# Designing a minibinder against S23 ribosomal protein

The site on S23 ribosomal protein, from candidate phyla bacteria, posed a problem of mixed chemistry. Its largely helical surface placed hydrophobic side chains among charged and polar ones, so a binder had to cover the former while compensating the latter for displaced water.

Target sequence: MAEDFKKLKIWQNAHELMLRVYELTNTFPKEETFNLTSQIRRAATSVSANIAEAQGRYHDAETIHFIYNARGSAEEVRSHLTACIDLDYISKKDFDKLEEEYIGLIKGMNSFIRSIKHKALN

Starting 67-residue minibinder: MRELTYEEAWRRLADFVREYGEVDFDPDEPDEDDLIKLFAFNVDPQDPEAWERYEALLAELRAARRR

Computed backbone of the complex, before any changes:
Amino acid sequence: MAEDFKKLKIWQNAHELMLRVYELTNTFPKEETFNLTSQIRRAATSVSANIAEAQGRYHDAETIHFIYNARGSAEEVRSHLTACIDLDYISKKDFDKLEEEYIGLIKGMNSFIRSIKHKALN
Amino acid sequence: MRELTYEEAWRRLADFVREYGEVDFDPDEPDEDDLIKLFAFNVDPQDPEAWERYEALLAELRAARRR
């Protein structure tokens, strides 16, 4: 399929972060299985899925639409990570590392969106 | 000061994108719209200096076009 969203660095970064969210949440209390655990995992999975969808689109407006969706899901992960640290489910070290990396991913998406929007103006 | 022609500035930007992003495209047919998507999908989001380098090279290209 699409020569390759798997080769795209933005997708690889989102995918690796998703795997780390899965690993981190394996130790969460079982009462969170259908709550915080499932919600943060869904959001993290949605980031990489939307990036793959964006790569498969021909028109820039569609590409940007899916990058916006990926960014929204990445912000949702950050909201859930804040809950995780405030509930003492994760260490400050784990929180700081994931938070920094999701912020970096979001900044990359912002640059992506800005650049696509600005190409028509020049 | 030595000013770049549009073609020279394009080649520098295209070479950066091709080498940094490990992408293959035809640098002899400039397409700025294609280039930004190629870079954006292939930049490491955890490397903030990559976007700075891209934007600097793009600014030089745009300046050369206006000259």

All complexes were modeled, and the binding outcomes were predicted from them rather than measured. Each candidate was built from, and compared with, the best design so far, called the reference.

## Candidate 1

Binder Ala40 to Ser in helix 2 was paired with Asp44 to Glu in a loop. The starting design had no reliable placement on the target, so neither original residue had assignable contacts. The result was a predicted loss, with placement still unresolved.

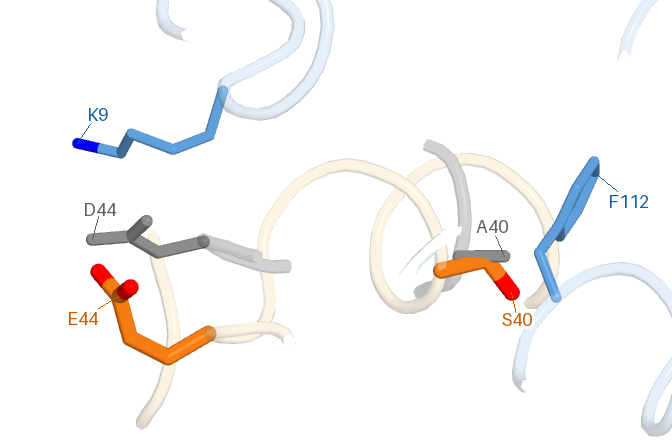
Ala40 to Ser and Asp44 to Glu near target Lys9 and Phe112, with old side chains gray, new ones orange and target residues blue. Only one of the repeated predictions is pictured each time, with dashes for its possible hydrogen bonds; some don't hold up in repeat predictions, and the text doesn't count them.

## Candidate 2

Ala40 to Tyr put a large aromatic group at the same position, whose partners were unknown. This too brought a predicted loss, and no dependable contacts emerged to explain it.

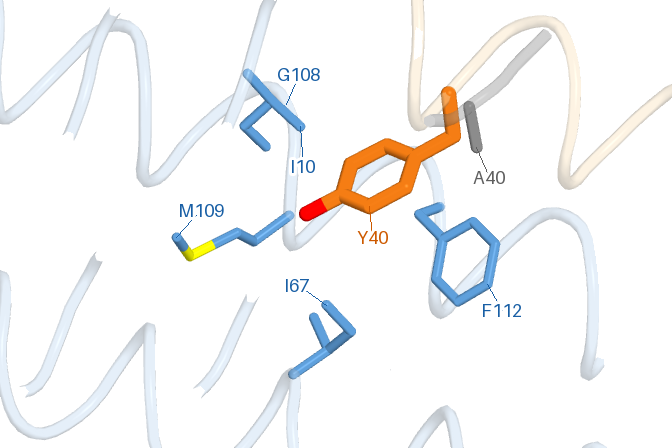
Ala40 to Tyr, with target Ile10, Ile67 and Phe112.

## Candidate 3

Arg12 to Leu in helix 1 joined Pro48 to Ser and Trp51 to Phe in helix 3, all at positions without established contacts. A predicted loss followed, and the binding mode stayed uncertain.

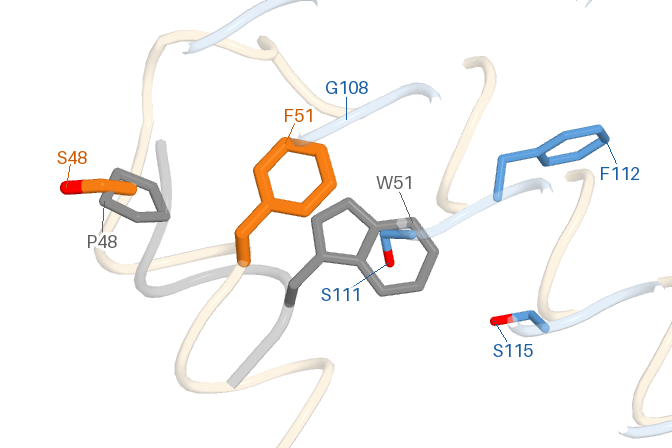
Trp51 to Phe and Pro48 to Ser, with target Gly108, Ser111 and Phe112.

## Candidate 4

Lys37 to Ser and Phe41 to Tyr altered helix 2, and Arg65 to Lys altered helix 3. None of the original residues had known partners. The set gave a predicted loss, in a complex too uncertain to interpret.

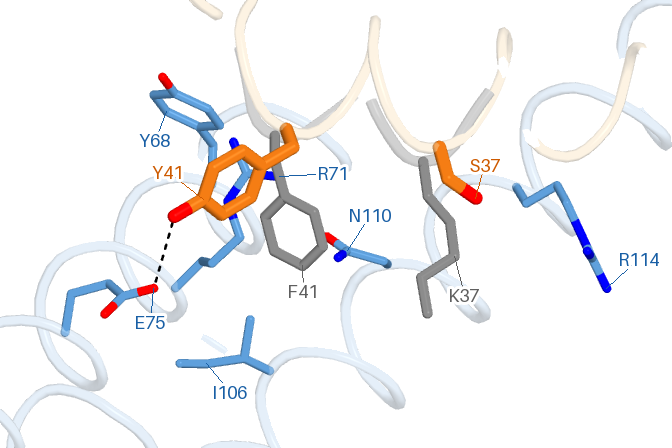
Phe41 to Tyr and Lys37 to Ser in superposed binders, with target Tyr68, Arg71 and Glu75.

## Candidate 5

Tyr20 to Asp in helix 1, Gln46 to Lys in a loop and Glu55 to Asp in helix 3 again replaced residues with undefined contacts. The outcome was a predicted loss without a credible docking arrangement.

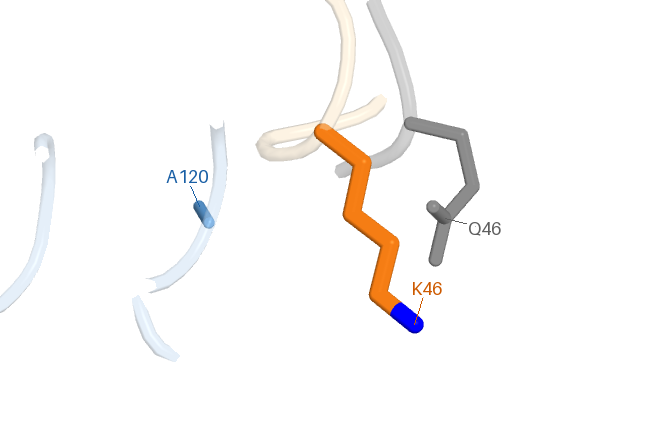
Gln46 to Lys in superposed binders, with target Ala120.

## Candidate 6

The loop substitutions Glu29 to Gly and Pro30 to Val accompanied Trp51 to Tyr in helix 3. What the old residues touched was unknown. A predicted loss, again without a settled placement, left the starting design as the reference.

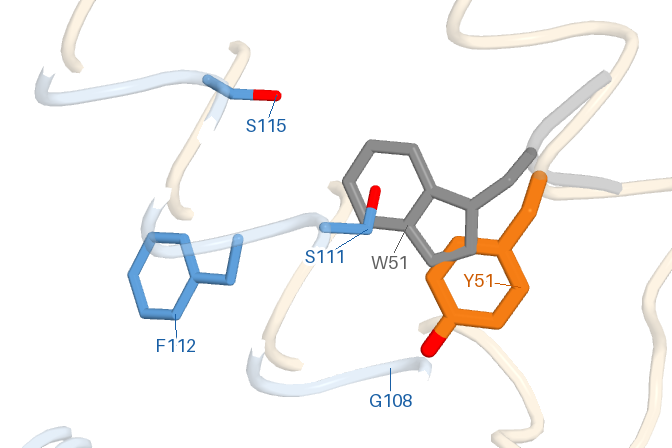
Trp51 to Tyr, with target Gly108, Ser111 and Phe112.

## Candidate 7

Asn42 to His in helix 2 and Arg62 to Trp in helix 3 replaced residues with no assignable partners. The pair produced a large predicted gain and became the reference.

The binder now had a defined position. His42 hydrogen-bonded to target Glu3 and rested against target Lys7 and Leu8, while Trp62 lay against target His118, Lys119 and Asn122. The rings may have anchored separate parts of the site, although neither was tested alone.

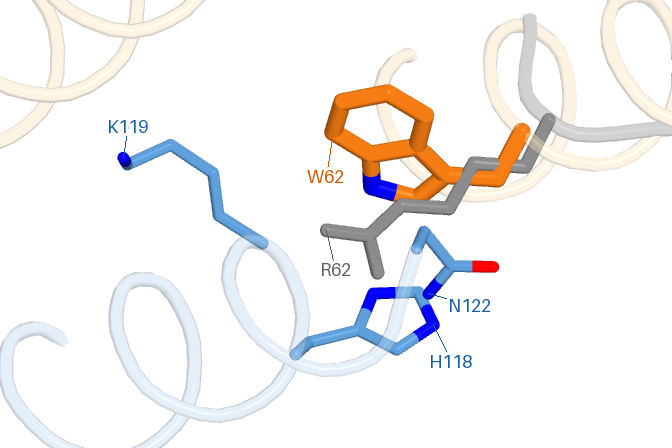
Arg62 to Trp in superposed binders, with target His118, Lys119 and Asn122.

## Candidate 8

Asp33 to Ser and Leu38 to Lys in helix 2 came with Tyr54 to Phe in helix 3. Asp33 had grazed target Lys119, Leu38 had packed against target Glu3, and Tyr54 had brushed target Ser115. All three substitutions were carried forward after a predicted gain.

Ser33 hydrogen-bonded to target Asp60 and Lys119, Lys38 had no persistent partner, and Phe54 still brushed Ser115. Binder Glu32 gained packing against target Lys119, as did binder Ile36 against target Phe112 and Ser115. Binder Lys37, however, lost contacts, including a salt bridge to Asp60. Replacing a carboxylate with a neutral hydroxyl beside Asp60 plausibly helped, but that effect was not isolated.

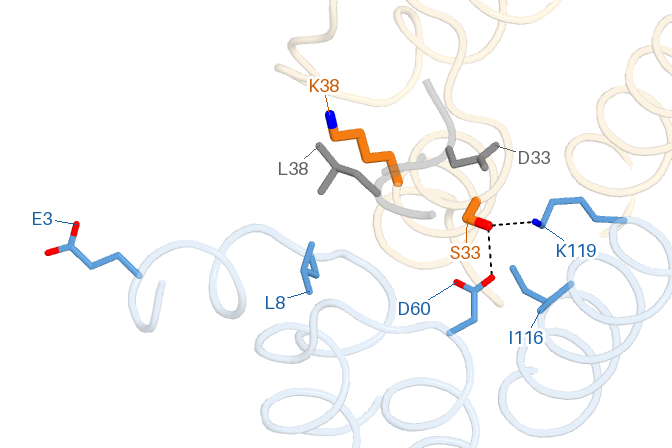
Asp33 to Ser and Leu38 to Lys, with target Glu3, Asp60 and Lys119.

## Candidate 9

Pro48 to Ser changed a helix 3 residue that had no lasting target contact. It yielded a predicted gain and was kept.

Ser48 only grazed target Lys107. Binder Gln46 gained packing against target Gly104 but lost hydrogen bonds to target Asn13 and Glu101, and binder Pro45 lost contact with target Lys9. Removing proline's backbone constraint may have let the adjacent loop resettle, though the contacts offered no clear explanation.

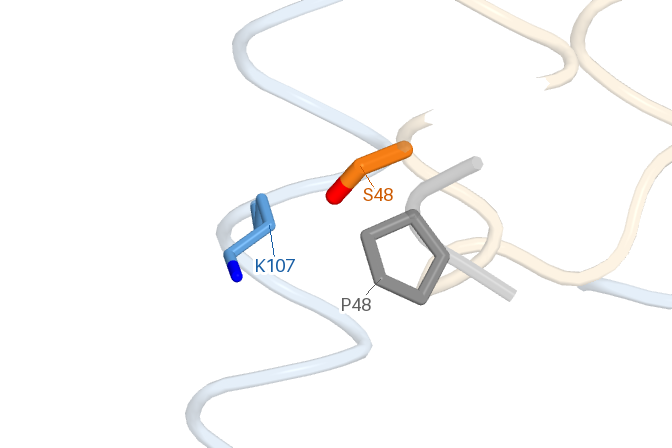
Pro48 to Ser, with target Lys107.

## Candidate 10

Val23 to Ile and Pro30 to Val, at loop positions without stable target contacts, were combined with Trp51 to Phe. Trp51 had rested on target Ser111 and Phe112. The predicted loss was large.

Phe51 packed against target Gly108 and Ser111, and binder Glu55 gained a hydrogen bond to that serine. The loop residues remained unengaged, so the contacts did not explain the loss.

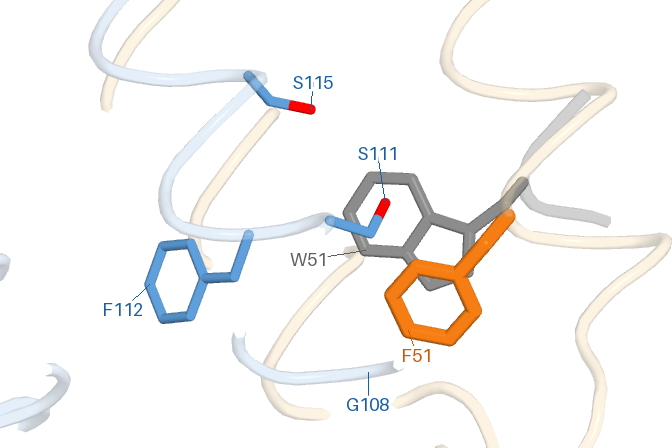
Trp51 to Phe, with target Gly108, Ser111 and Phe112.

## Candidate 11

Val43 to Ile in a loop joined Trp51 to Phe and Trp62 to Met. On the target, Val43 had skimmed Lys9 and Ile10, Trp51 had met Ser111 and Phe112, and Trp62 had covered His118, Lys119 and Asn122. A large predicted loss resulted, and the placement became unreliable. Losing the broad indole at position 62 was one possible cause.

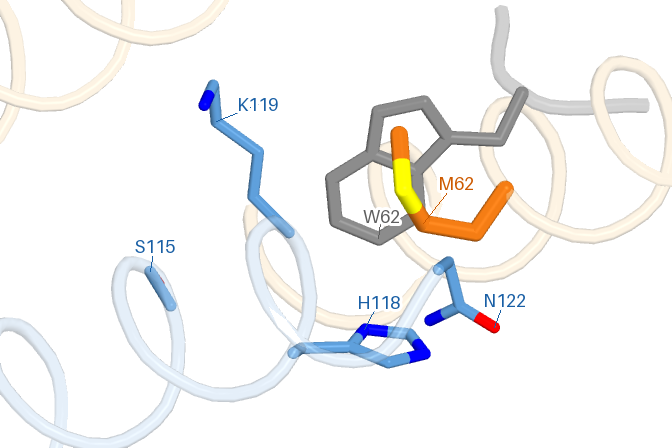
Trp62 to Met, with target His118, Lys119 and Asn122.

## Candidate 12

Arg12 to Leu and Tyr20 to Lys, at helix 1 positions without steady partners, accompanied Trp51 to Phe, which replaced the indole lying on target Ser111 and Phe112. A predicted gain made this the reference.

Leu12 and Lys20 stayed unengaged, and Phe51 met target Gly108 and Ser111. Binder Glu55 hydrogen-bonded to Ser111, while binder Gln46 recovered its bonds to target Asn13 and the Glu101 backbone. Phe51 had made the same contacts in candidate 10, suggesting that the accompanying substitutions decided the difference, perhaps through the binder's fold.

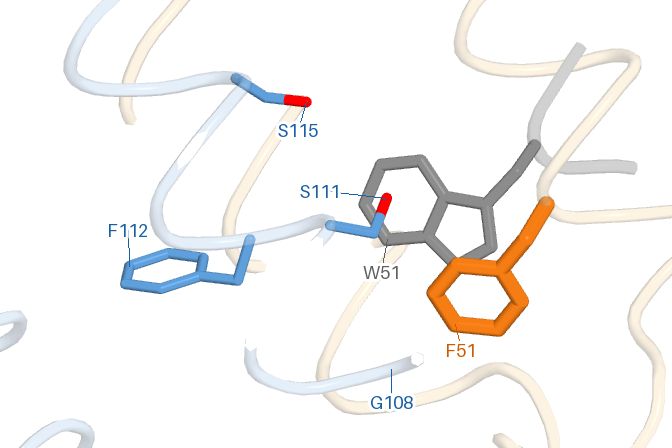
Trp51 to Phe, with target Gly108, Ser111, Phe112 and Ser115.

## Candidate 13

His42 to Asn was combined with Phe54 to Arg and Arg66 to Tyr, the latter two in helix 3. On the target, His42 had engaged Glu3 and Leu8, Phe54 had brushed Ser115, and Arg66 had hydrogen-bonded to Asn122. The candidate suffered a large predicted loss and no longer docked convincingly. Undoing a candidate 7 substitution may have contributed, as could either other change.

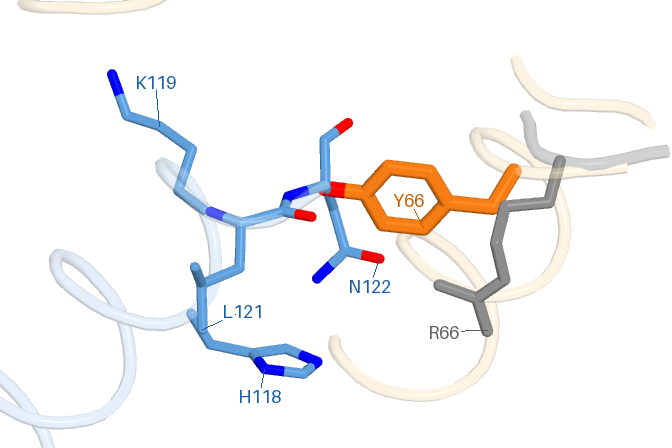
Arg66 to Tyr in superposed binders, with target His118, Lys119 and Asn122.

## Candidate 14

Pro45 to Val replaced a loop residue nestled against target Ile10, Asn13 and Leu105. In helix 3, Glu55 to Gln changed a partner of target Ser111 and Arg114, and Arg65 to Tyr changed a donor to the target Asn122 backbone. Together they caused a large predicted loss and left no trustworthy placement. Losing proline's fit or the salt bridge to Arg114 could have been responsible.

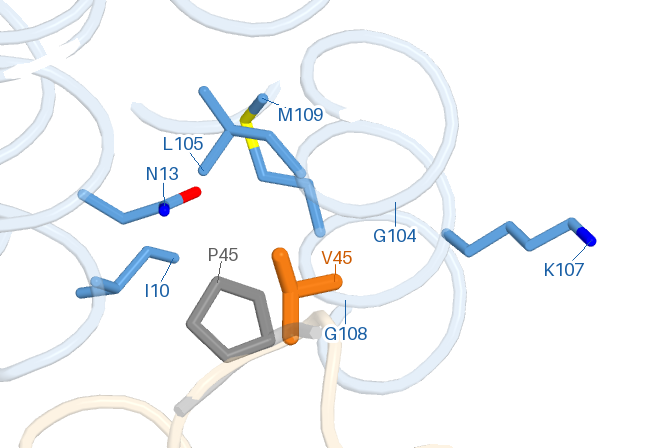
Pro45 to Val in superposed binders, with target Ile10, Asn13 and Leu105.

## Candidate 15

Gln46 to Asn shortened a loop side chain, while Phe51 to Tyr and Leu58 to Tyr enlarged two in helix 3. On the target, Gln46 had reached Asn13, Glu101 and Gly104, Phe51 had covered Gly108 and Ser111, and Leu58 had met Ser115. The predicted loss was large, and the binding mode became uncertain. Reduced reach or crowding might have been the reason.

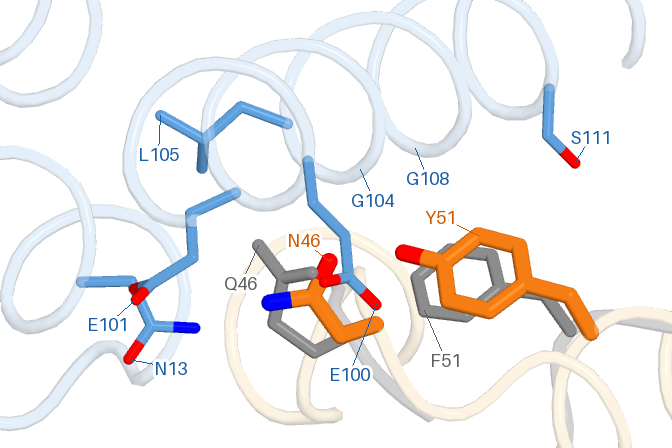
Gln46 to Asn and Phe51 to Tyr, with target Asn13, Glu101 and Gly108.

## Candidate 16

Phe41 to Met replaced a helix 2 ring seated among target Leu8, Ile10, Ala54, Gln55, Ile67 and Phe112. The substitution gave a predicted loss.

Met41 preserved backbone hydrogen bonds with target Lys9 and Ile10 but no longer packed against Gln55, Ile67 or Phe112. The slender, flexible chain probably filled this largely hydrophobic pocket less completely.

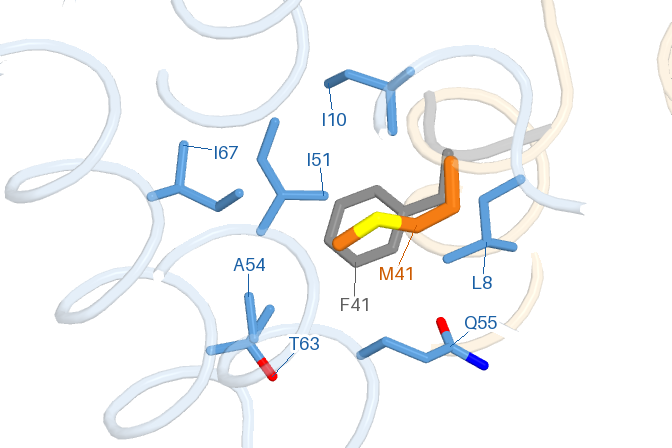
Phe41 to Met, with target Leu8, Ile10, Ala54 and Ile67.

## Candidate 17

Ser33 to Glu and Arg66 to Lys changed hydrogen-bonding residues, the first a partner of target Asp60 and Lys119, the second of target Asn122. A predicted loss followed.

Lys66 kept its bond, while binder Trp62 traded packing against Asn122 for target Ser115. Glu33 formed a salt bridge with Lys119 but brought negative charge close to Asp60. Repulsion may have outweighed attraction, consistent with candidate 8.

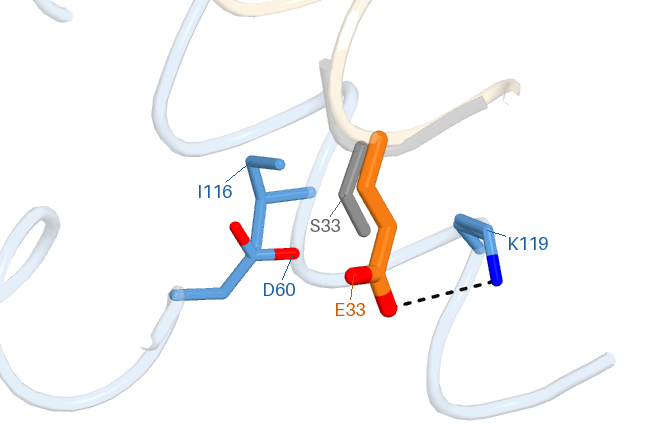
Ser33 to Glu, with target Asp60, Ile116 and Lys119.

## Candidate 18

Phe41 to Met again replaced the pocket-filling ring, now alongside Glu55 to Ile. Glu55 had hydrogen-bonded to target Ser111 and formed a salt bridge with target Arg114. This time the predicted loss was large, with no dependable placement. Because Met41 alone had cost less, Ile55 apparently added damage in this background, probably because it could form neither polar interaction.

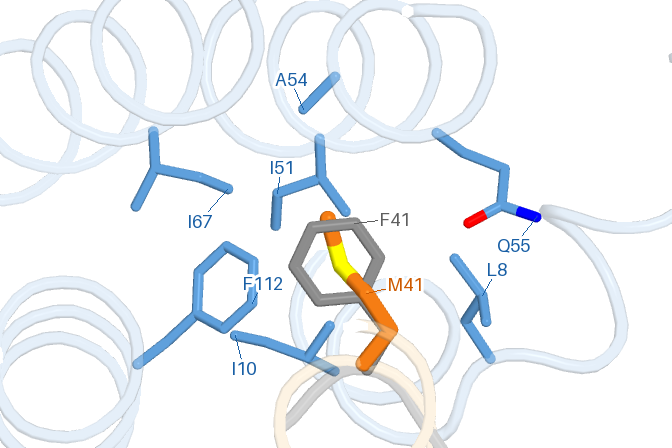
Phe41 to Met, with target Leu8, Ile10, Ile67 and Phe112.

## What the predictions favored

Candidate 12 was the best overall, a large predicted gain over the start. It accumulated the substitutions of candidates 7, 8, 9 and 12, and its interface was modeled with confidence.

Final sequence: MRELTYEEAWRLLADFVREKGEVDFDPDEPDESDLIKKFAFHVDPQDSEAFERFEALLAELWAARRR

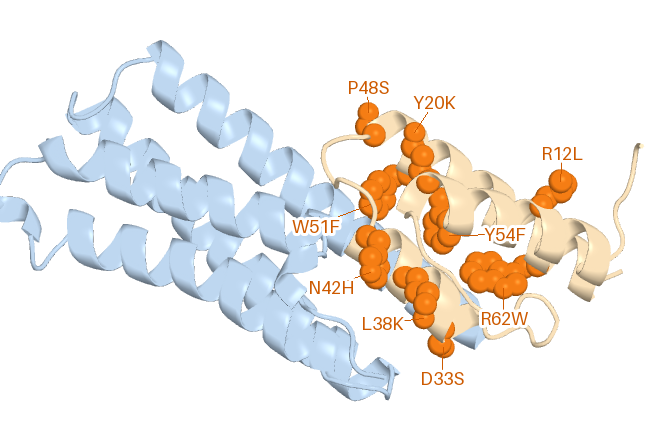
The final complex, with the target pale blue, the binder pale orange and side chains that differed from the start as orange spheres.

The predictions favored phenylalanine at binder position 41, filling the pocket around target Ile10 and Phe112, with further packing from binder Ile36, Ala40, Pro45, Phe51 and Leu58. They also favored the pairing of His42, beside target Glu3, with the broad ring of Trp62 against the target's C-terminal end.

Around this packing, the preferred binder offered a small neutral hydroxyl at 33, lysine at 37 for backbone hydrogen bonds, a long amide at 46, serine at 48 and a carboxylate at 55 facing target Arg114. Binder Arg65 and Arg66 held target Asn122. Most of these preferences rested on modeled contacts or grouped substitutions. The clearest things to avoid were methionine at 41 and, alongside it, isoleucine at 55. More tentatively, the predictions disfavored negative charge at 33 and removal of the rings at 42 and 62.